Nanobody mutants against an archaeal DUF424 protein

Target, a DUF424 domain-containing protein from Archaea (possibly a single domain of it): MVLIKIHKAYREIVAVCDPELIGKKFEEGKRQLEVNEQFFKGKEMDEEEAIELLKEKFVDDACFNFVGENAVKVGIKAGLIDEKEGIMKIQGIPYALYLI

Starting binder, a 125-residue nanobody (VHH): QVQLVESGGGVVQPGRSLRLSCAASGSISSINTMGWYRQAPGKQRELVASINIIMLLKNYADSVKGRFTISRDNSKNTMYLQMNSLKPEDTAVYYCYARRSRGSPGYPEKKYDYWGQGTQVTVSS

This is the structural model for those sequences.
């Protein structure tokens, strides 16, 4: 299960995160990442629903972020994350970006 | 073209606070990172703080960590730097910075940097 929130301001951003990470703050070296509800708490979806939605949004030229093991797994299966070079970590939590 | 306009600089005493703002305009839909650099007289320009606006990932220089906070208002495409517990060594011209990065798996990354004109911050008794 992942949470997916779609932001439609001056650009479309699709935020994908693991539900258990909501409200957590991660710090490592110079980096800080807070998984705040306003930006990340979206609709809960299973893996298959999420992959289909991500592929739709890819056609629409969205940007994507992925935070957590399940989110990254979904992003890999949707073809949006390079499994070998596209995954970064903060305090052991994997994350990735797809930029247009 | 992206235009960046800084504001909020000034002269303050040590220990006080200032809040810098950077308003972005123009072709801003492709900006993925914004941040602040500073340059003191006789020194090289150094990164102070940055924020990836796609996931709100923040970076801070060691010299400002715990005292400065970068944030962004999505509704106004405005970035802020809250500077607390200011020290004389924070005296510098502060430049707003934006980076457009385009990249995906299997494609070469292209980077374009945009700079504001700077705002002076002076911390003095």
């Amino acid at each position: 299960m992942v949470l997916i929130k779609i932001h439609k301001a001056y650009r479309e951003i699709v935020a994908v995160c693991d539900p258990e990470l909501i409200g957590k703050k991660f710090e490592e070296g110079k980096r800080q990442l807070e998984v705040n509800e306003q930006f990340f708490k979206g609709k809960e979806m299973d893996e298959e629903e999420a992959i289909e939605l991500l592929k739709e949004k890819f056609v629409d030229d969205a940007c994507f972020n992925f935070v957590g093991e399940n989110a990254v797994k979904v992003g890999i299966k949707a073809g949006l994350i390079d499994e070998k070079e596209g995954i970064m970590k903060i305090q052991g939590i994997p994350y990735a970006l797809y930029l247009i | 073209q992206v235009q960046l306009v800084e504001s909020g600089g000034g002269v303050v005493q040590p220990g006080r606070s200032l809040r810098l703002s950077c308003a972005a305009s123009g072709s801003i839909s492709s900006i993925n990172t914004m941040g602040w650099y500073r340059q003191a007289p006789g020194k090289q320009r150094e990164l102070v703080a940055s924020i990836n606006i796609i996931m709100l990932l923040k970076n801070y220089a060691d010299s400002v960590k715990g005292r400065f906070t970068i944030s962004r208002d999505n509704s106004k495409n405005t970035m802020y730097l809250q500077m607390n517990s200011l020290k004389p060594e924070d005296t510098a011209v502060y430049y707003c910075y934006a980076r457009r990065s385009r990249g995906s798996p299997g494609y070469p990354e292209k980077k374009y940097d945009y700079w504001g004109q700077g705002t002076q911050v002076t911390v003095s008794s």

Residues are numbered sequentially along each chain, not by an antibody scheme. All structures and effects described here are predicted, and none comes from a binding measurement.

The site is a largely hydrophobic patch of target strands, bordered by loops and the helical residue F39. In the starting complex, CDR2 covers this patch. Binder I54 lies against target R11, I13, C63, L97 and L99, with a backbone hydrogen bond to N65. Binder M55 meets target N65, Y95 and L97, binder L56 meets F39, and binder L57 meets L33 and Y95. Along one edge, binder K58 and Y60 pair backbone to backbone with target Q32 and K30, and binder D62 forms a salt bridge with that same lysine. CDR1 sits by target R11 and L99, while CDR3 reaches target Y98 and I100.

Each mutant is built on and compared with the baseline, the best design so far, which at first is the starting binder.

Mutant 1. N59T, in CDR2, scores about level with the baseline. Binder N59 only grazes target K30 and R31, whereas threonine settles against K30. The neighboring residues 58 and 60 hold this edge through their backbones, so the side chain between them may have little to add. The mutation is not kept.

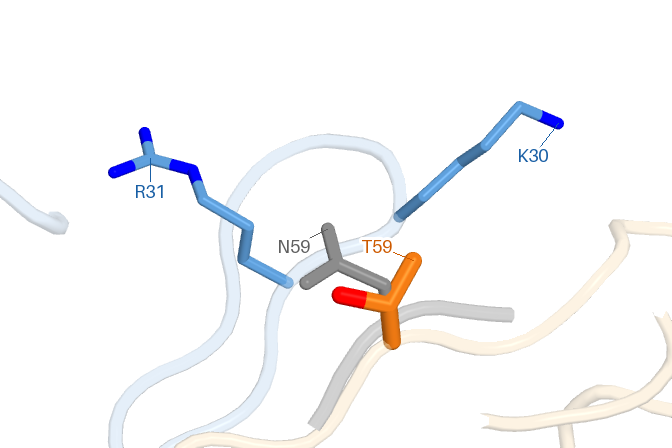
N59T beside target K30 and R31, with the old side chain in gray, the new one in orange and target residues in blue. Each close-up shows one of several predicted models, with close polar atoms joined by dashes; only those that persist from model to model count as bonds in the text.

Mutant 2. S29M, I54M, K58L and P105Y together are predicted to bind far worse, and the baseline stands. The complex cannot be modelled reliably, so only the old contacts offer clues. Binder S29 has a backbone hydrogen bond to target R11, K58 pairs with target Q32, and P105 rests on target Y98. I54 sits in the middle of the hydrophobic patch, where a long, flexible methionine might fit less well than a branched isoleucine. That is a plausible cause, but all three loops change at once.

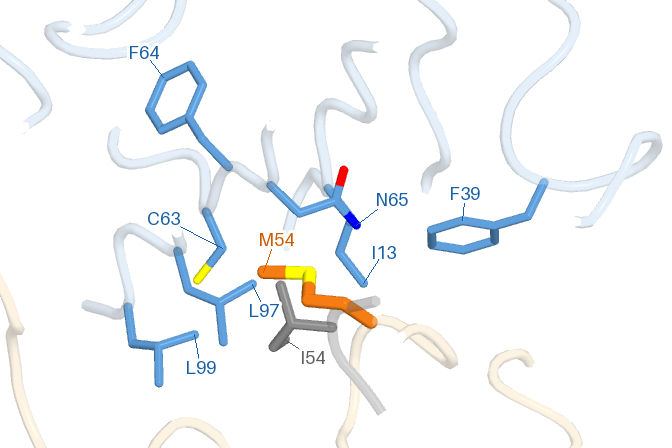
I54M among target I13, F39, C63, F64, N65, L97 and L99.

Mutant 3. S30R, in CDR1, is predicted to be harmless but no help. The serine makes only glancing contact with target R11, while the longer arginine reaches target I100. This extra touch at the rim brings no evident gain, and the baseline keeps S30.

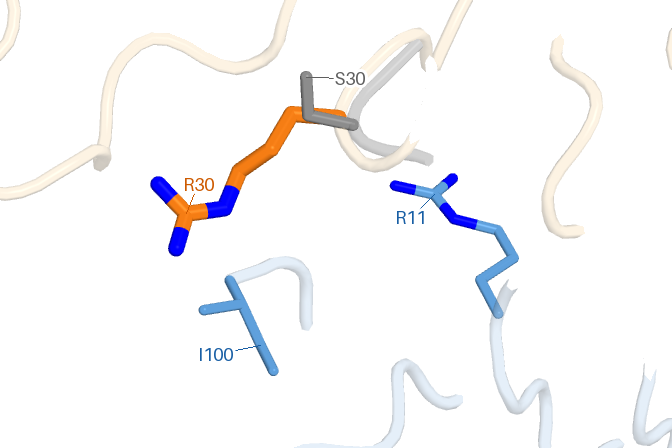
S30R with target R11 and I100.

Mutant 4. I53T in CDR2 with Y112K in CDR3 is expected to be a much weaker binder, and both are dropped. No dependable pose emerges. In the baseline, binder I53 just brushes target Y10, I13 and F39, and Y112 has no lasting contact, so direct interactions do not explain a loss this large. Either residue may support its own loop in a way that a more polar replacement cannot.

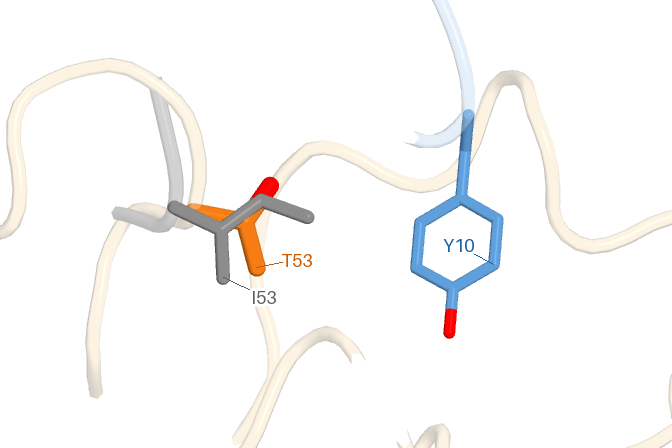
I53T near target Y10.

Mutant 5. The combination of N32D, M55I, S104T and P108L scores above the baseline. In CDR2, I55 keeps the methionine's contacts with target N65, Y95 and L97 and adds V67, suggesting that a compact, branched side chain suits this strand surface. In CDR1, D32 stays against target L99 but loses the asparagine's hydrogen bond to R11. In CDR3, T104 lies on target Y98 as the serine does, and position 108 has no persistent contact before or after. Elsewhere, binder I28 and S29 gain contact with target Y10, and binder L57 with target R31. No single mutation can be credited, and all four pass into the new baseline.

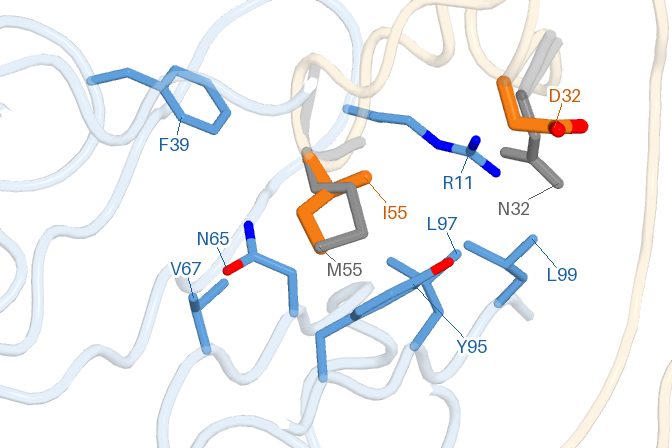
M55I and N32D with target R11, F39, N65, V67, Y95, L97 and L99.

Mutant 6. I28S, S29D, I31K and N59Q are computed to be unfavorable as a set. All three mutated CDR1 positions let go of the target: 28 and 29 leave Y10, and 29 and 31 lose their backbone hydrogen bonds to R11. Binder N77, in the framework, also loses its hydrogen bond and packing with target Y10. Q59 makes fuller contact with target K30 and R31 than the asparagine does. Replacing two isoleucines with polar residues and adding charges probably unsettles CDR1, though an effect of Q59 cannot be excluded. None is retained.

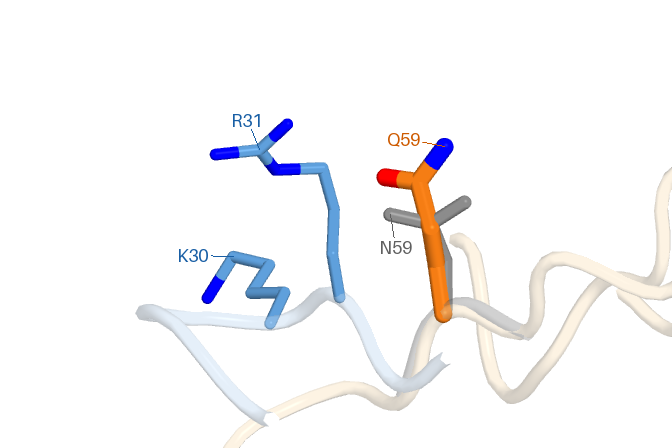
N59Q next to target K30 and R31.

Mutant 7. With L56V and N59Q, both in CDR2, the nanobody is predicted to bind worse. V56 still touches target F39, and Q59 again lies along target K30 and R31. Binder Y107 gains packing and a hydrogen bond with target E85, but binder I54 loses target L97. The shorter valine may shift CDR2 on the hydrophobic patch, although the glutamine could equally be responsible. The baseline is unchanged.

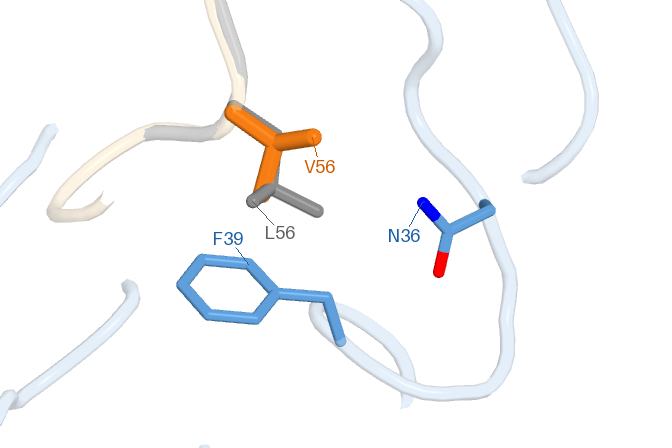
L56V with target N36 and F39.

Mutant 8. S30R, now on the baseline from mutant 5, leaves the score essentially where it is. The serine's faint contact with target R11 becomes a backbone hydrogen bond. A bond of that kind need not involve the arginine's charged tip, and it brings no clear advantage here. S30 stays.

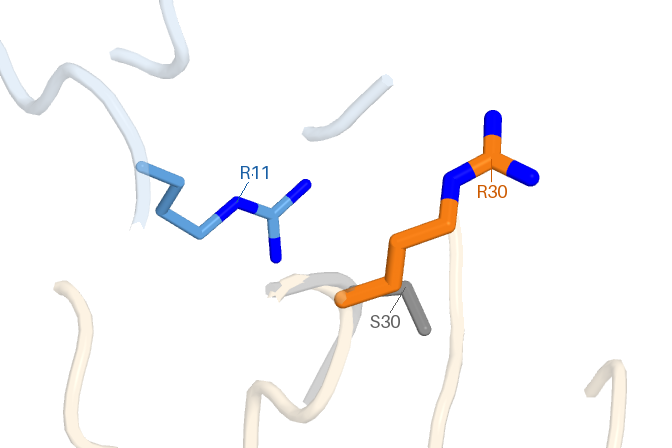
S30R beside target R11.

Mutant 9. I55A with Y107H scores far below the baseline and is discarded. The model finds no convincing placement for the binder. Alanine removes most of a side chain that spans target N65, V67, Y95 and L97, whereas binder Y107 only skims target E85. Lost hydrophobic contact at 55 is the readier explanation, but the tyrosine may also matter to the shape of CDR3.

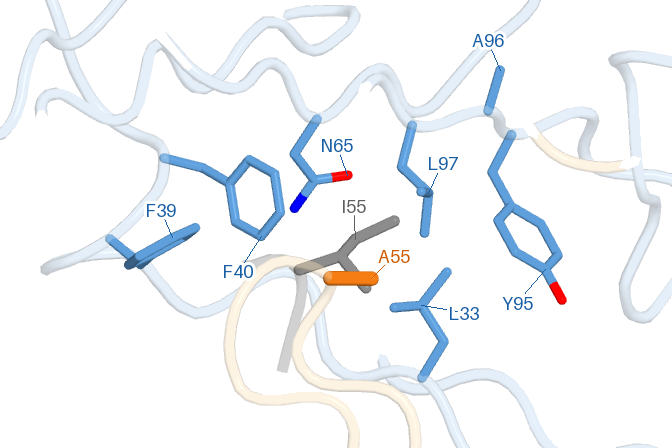
I55A with target L33, F39, F40, N65, Y95, A96 and L97.

Mutant 10. P105L, in CDR3, is predicted to be helpful. In the baseline, the proline is only marginally in touch with target G86 and L97. Leucine extends onto target M88, Y95, A96 and L97, a nonpolar surface that adjoins the one under CDR2. Binder L108 also comes to rest on target L99, while binder L57 loses target R31. The gain belongs to this one mutation, probably because leucine covers hydrophobic surface that the proline ring cannot reach. This mutant becomes the baseline.

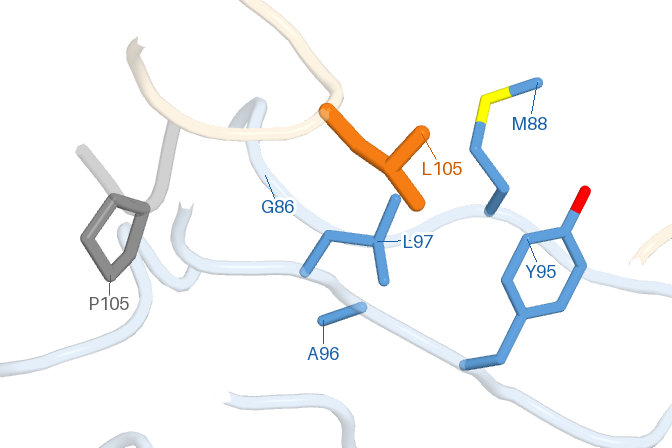
P105L with target G86, M88, Y95, A96 and L97, the old binder overlaid on the new pose.

Mutant 11. Adding S30R to the L105 baseline is computed to be neutral. Where the serine hardly meets target R11, R30 has a backbone hydrogen bond to it and another hydrogen bond to the backbone of target I100. Its positive charge also lies close to that of R11, and the repulsion may offset the new bonds. The mutation is not carried forward.

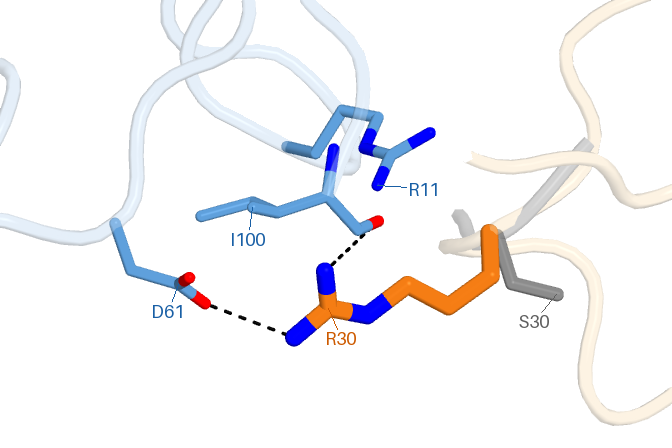
S30R with target R11, D61 and I100.

Mutant 12. S30R paired with G106P is expected to be a stronger binder. R30 remains near the like charge of target R11, but now forms a salt bridge with target D61, which the serine cannot do. In CDR3, position 106 trades the glycine's backbone hydrogen bond with target E85 for proline contact with target M88. Proline may also stiffen the loop beside binder L105. Since S30R alone is neutral on this same baseline, G106P appears to make the difference, either by itself or together with the arginine. Both enter the baseline.

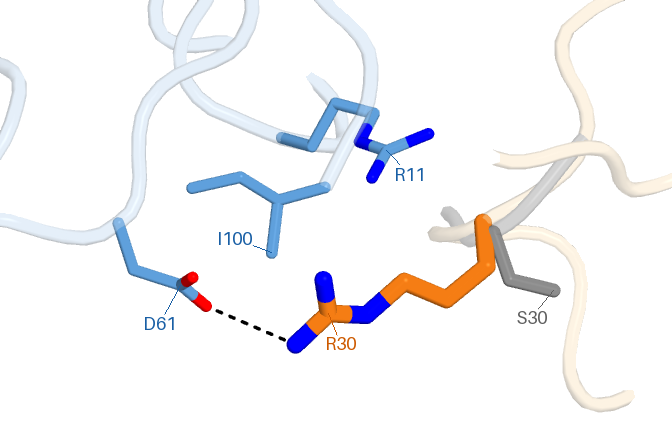
S30R, as modelled in the double mutant, with target R11, D61 and I100.

Mutant 13. S29T, I53L, N59Q and L108V jointly score below the baseline. Binder position 29 exchanges its contact with target Y10 for a backbone hydrogen bond to R11. Binder L53 and the backbone of I31 now engage Y10, but binder I28 and N77 release it. The shorter V108 no longer reaches target L99. New contacts from binder Q59 to target K30 and R31, L57 to R31, and Y107 to E85 do not rescue the set. The rearrangement around Y10 and the loss at L99 are both possible causes. N59Q is also common to mutants 6 and 7, though always with other changes. The baseline holds.

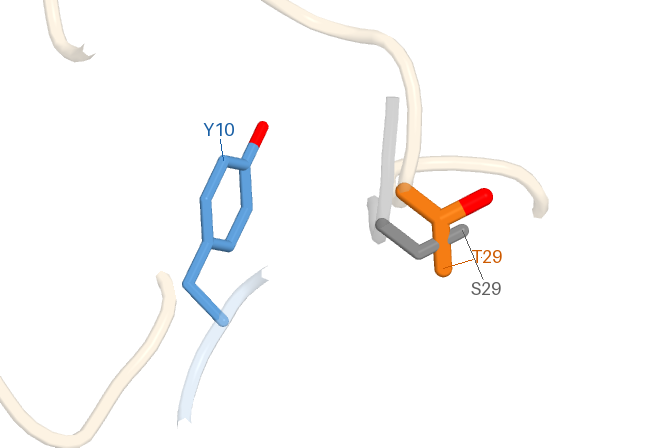
S29T beside target Y10.

Mutant 14. I55V, L57F, G103L and L108V are predicted to be very harmful in combination, and none is adopted. There is no trustworthy pose to inspect. In the baseline, binder I55 and L57 both lean on target Y95, and the mutations shrink one while enlarging the other. Binder G103 pairs with the backbone of target L99, possibly in a conformation or a space that suits only a very small residue. Binder L108 covers the same L99. Any of these disturbances could contribute.

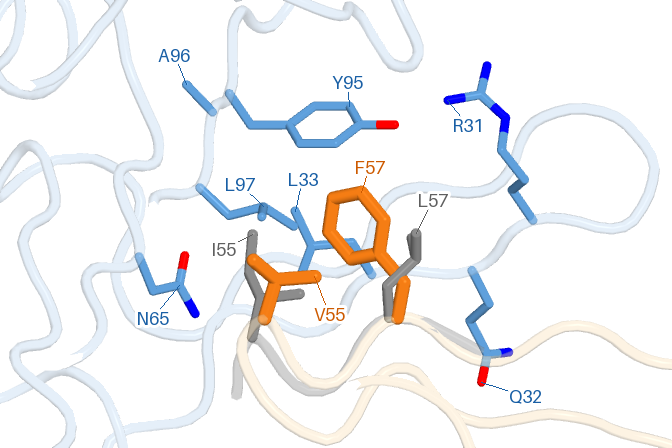
I55V and L57F with target R31, Q32, L33, N65, Y95, A96 and L97.

Mutant 15. I53L on its own is predicted to bind about as well as the baseline. Leucine, like isoleucine, only brushes target I13 and F39, so the position seems to accept either hydrophobic shape. This also makes I53L unlikely to be the sole cause of the drop in mutant 13. The baseline keeps I53.

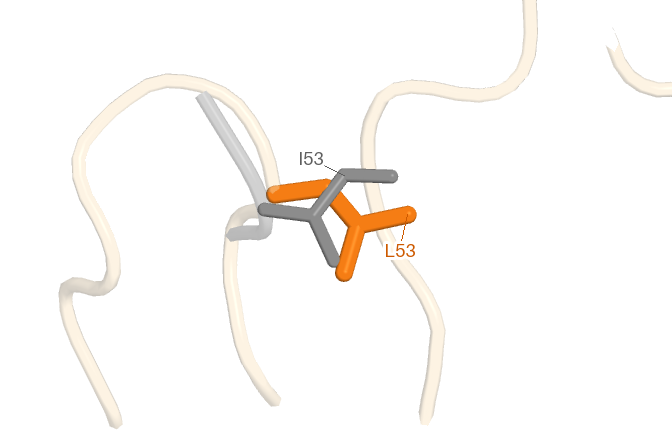
I53L, with no target residue near enough to be drawn.

Mutant 16. Y107G and D113E, both in CDR3, are computed to be strongly unfavorable and are left behind. Neither position holds the target before or after, and the changes appear elsewhere. Binder G103 loses its backbone pairing with target L99, T104 leaves target Y98, and I54 leaves L99, with only a contact between binder L57 and target R31 in return. The effect looks indirect. Replacing a large aromatic residue with flexible glycine could loosen CDR3, although the longer side chain at 113 may play a part.

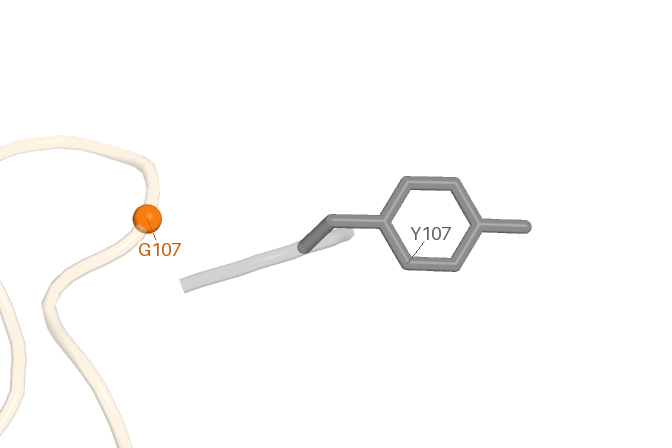
Y107G with the old binder overlaid on the new pose and no target residue close enough to show.

Mutant 17. N59T with S101P is expected to be a far weaker binder. T59 touches target K30 as in mutant 1, and position 101 loses its slight contact with target L99. Further along CDR3, binder G103, T104 and L105 lose their holds on target L99, Y98 and M88, respectively. Binder R30 gains a hydrogen bond to the backbone of target I100, and L57 again meets target R31. N59T is harmless in the starting binder, so suspicion falls on the proline, whose constrained backbone may bend CDR3 out of register. The baseline remains.

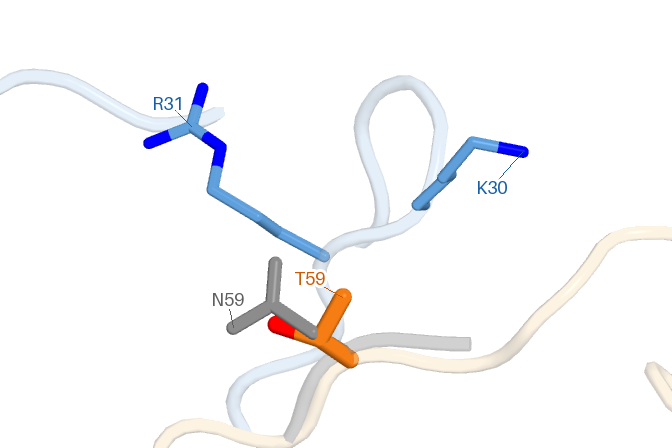
N59T with target K30 and R31.

Mutant 18. L56F, K58R, S101R and L105V together score far below the baseline and are not kept. The binder's position is too uncertain for new contacts to be read. Valine may be too short to replace binder L105, which spans target M88, Y95, A96 and L97 and pairs with the backbone of G86. Phenylalanine at 56 could crowd target F39, and arginine at 101 adds bulk and charge near target L99. K58R keeps its charge at a position that contacts target Q32 through the backbone. The individual effects cannot be separated.

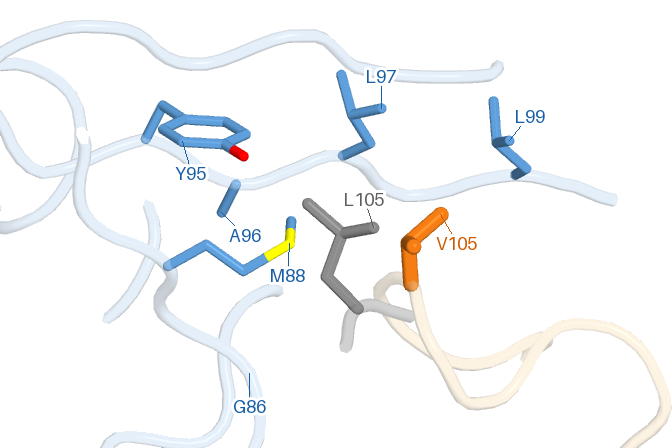
L105V with target G86, M88, Y95, A96, L97 and L99.

The best design overall is mutant 12, which carries S30R, N32D, M55I, S104T, P105L, G106P and P108L. It is predicted to bind far better than the starting nanobody, and its interface is modelled with confidence.

Final binder: QVQLVESGGGVVQPGRSLRLSCAASGSISRIDTMGWYRQAPGKQRELVASINIIILLKNYADSVKGRFTISRDNSKNTMYLQMNSLKPEDTAVYYCYARRSRGTLPYLEKKYDYWGQGTQVTVSS

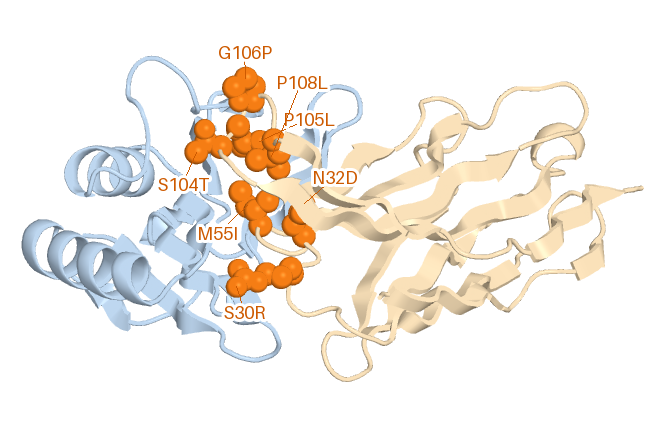
The whole final complex, with the target in pale blue, the binder in pale orange and side chains that differ from the start as orange spheres.

The predictions favor a binder that covers this target's hydrophobic strands with aliphatic side chains from both CDR2 and CDR3. Binder I54 sits on target I13, L97 and L99, I55 on N65, V67 and Y95, L56 on F39, and L57 on Y95. The clearest single gain is leucine at binder 105, reaching target M88, Y95, A96 and L97. Proline at 106 adds contact with M88 and is favored in the company of R30.

Around that core, the favored design makes backbone pairings from binder K58 and Y60 to target Q32 and K30, from G103 to L99, and from L105 to G86. Binder T104 and L108 lie on target Y98 and L99, and binder I28, S29 and N77 hold target Y10. Salt bridges link binder D62 to target K30 and binder R30 to target D61. Added rim contacts alone achieve little, as the neutral S30R and N59T mutants suggest.

The predictions argue against shrinking or enlarging the core aliphatic residues, making the CDR1 isoleucines polar, or placing glutamine at 59. They also disfavor proline at 101 and glycine at 107, which may distort CDR3 from positions with little target contact. These cautions all come from mutants with several changes, so they are less certain than the predicted benefit of L105.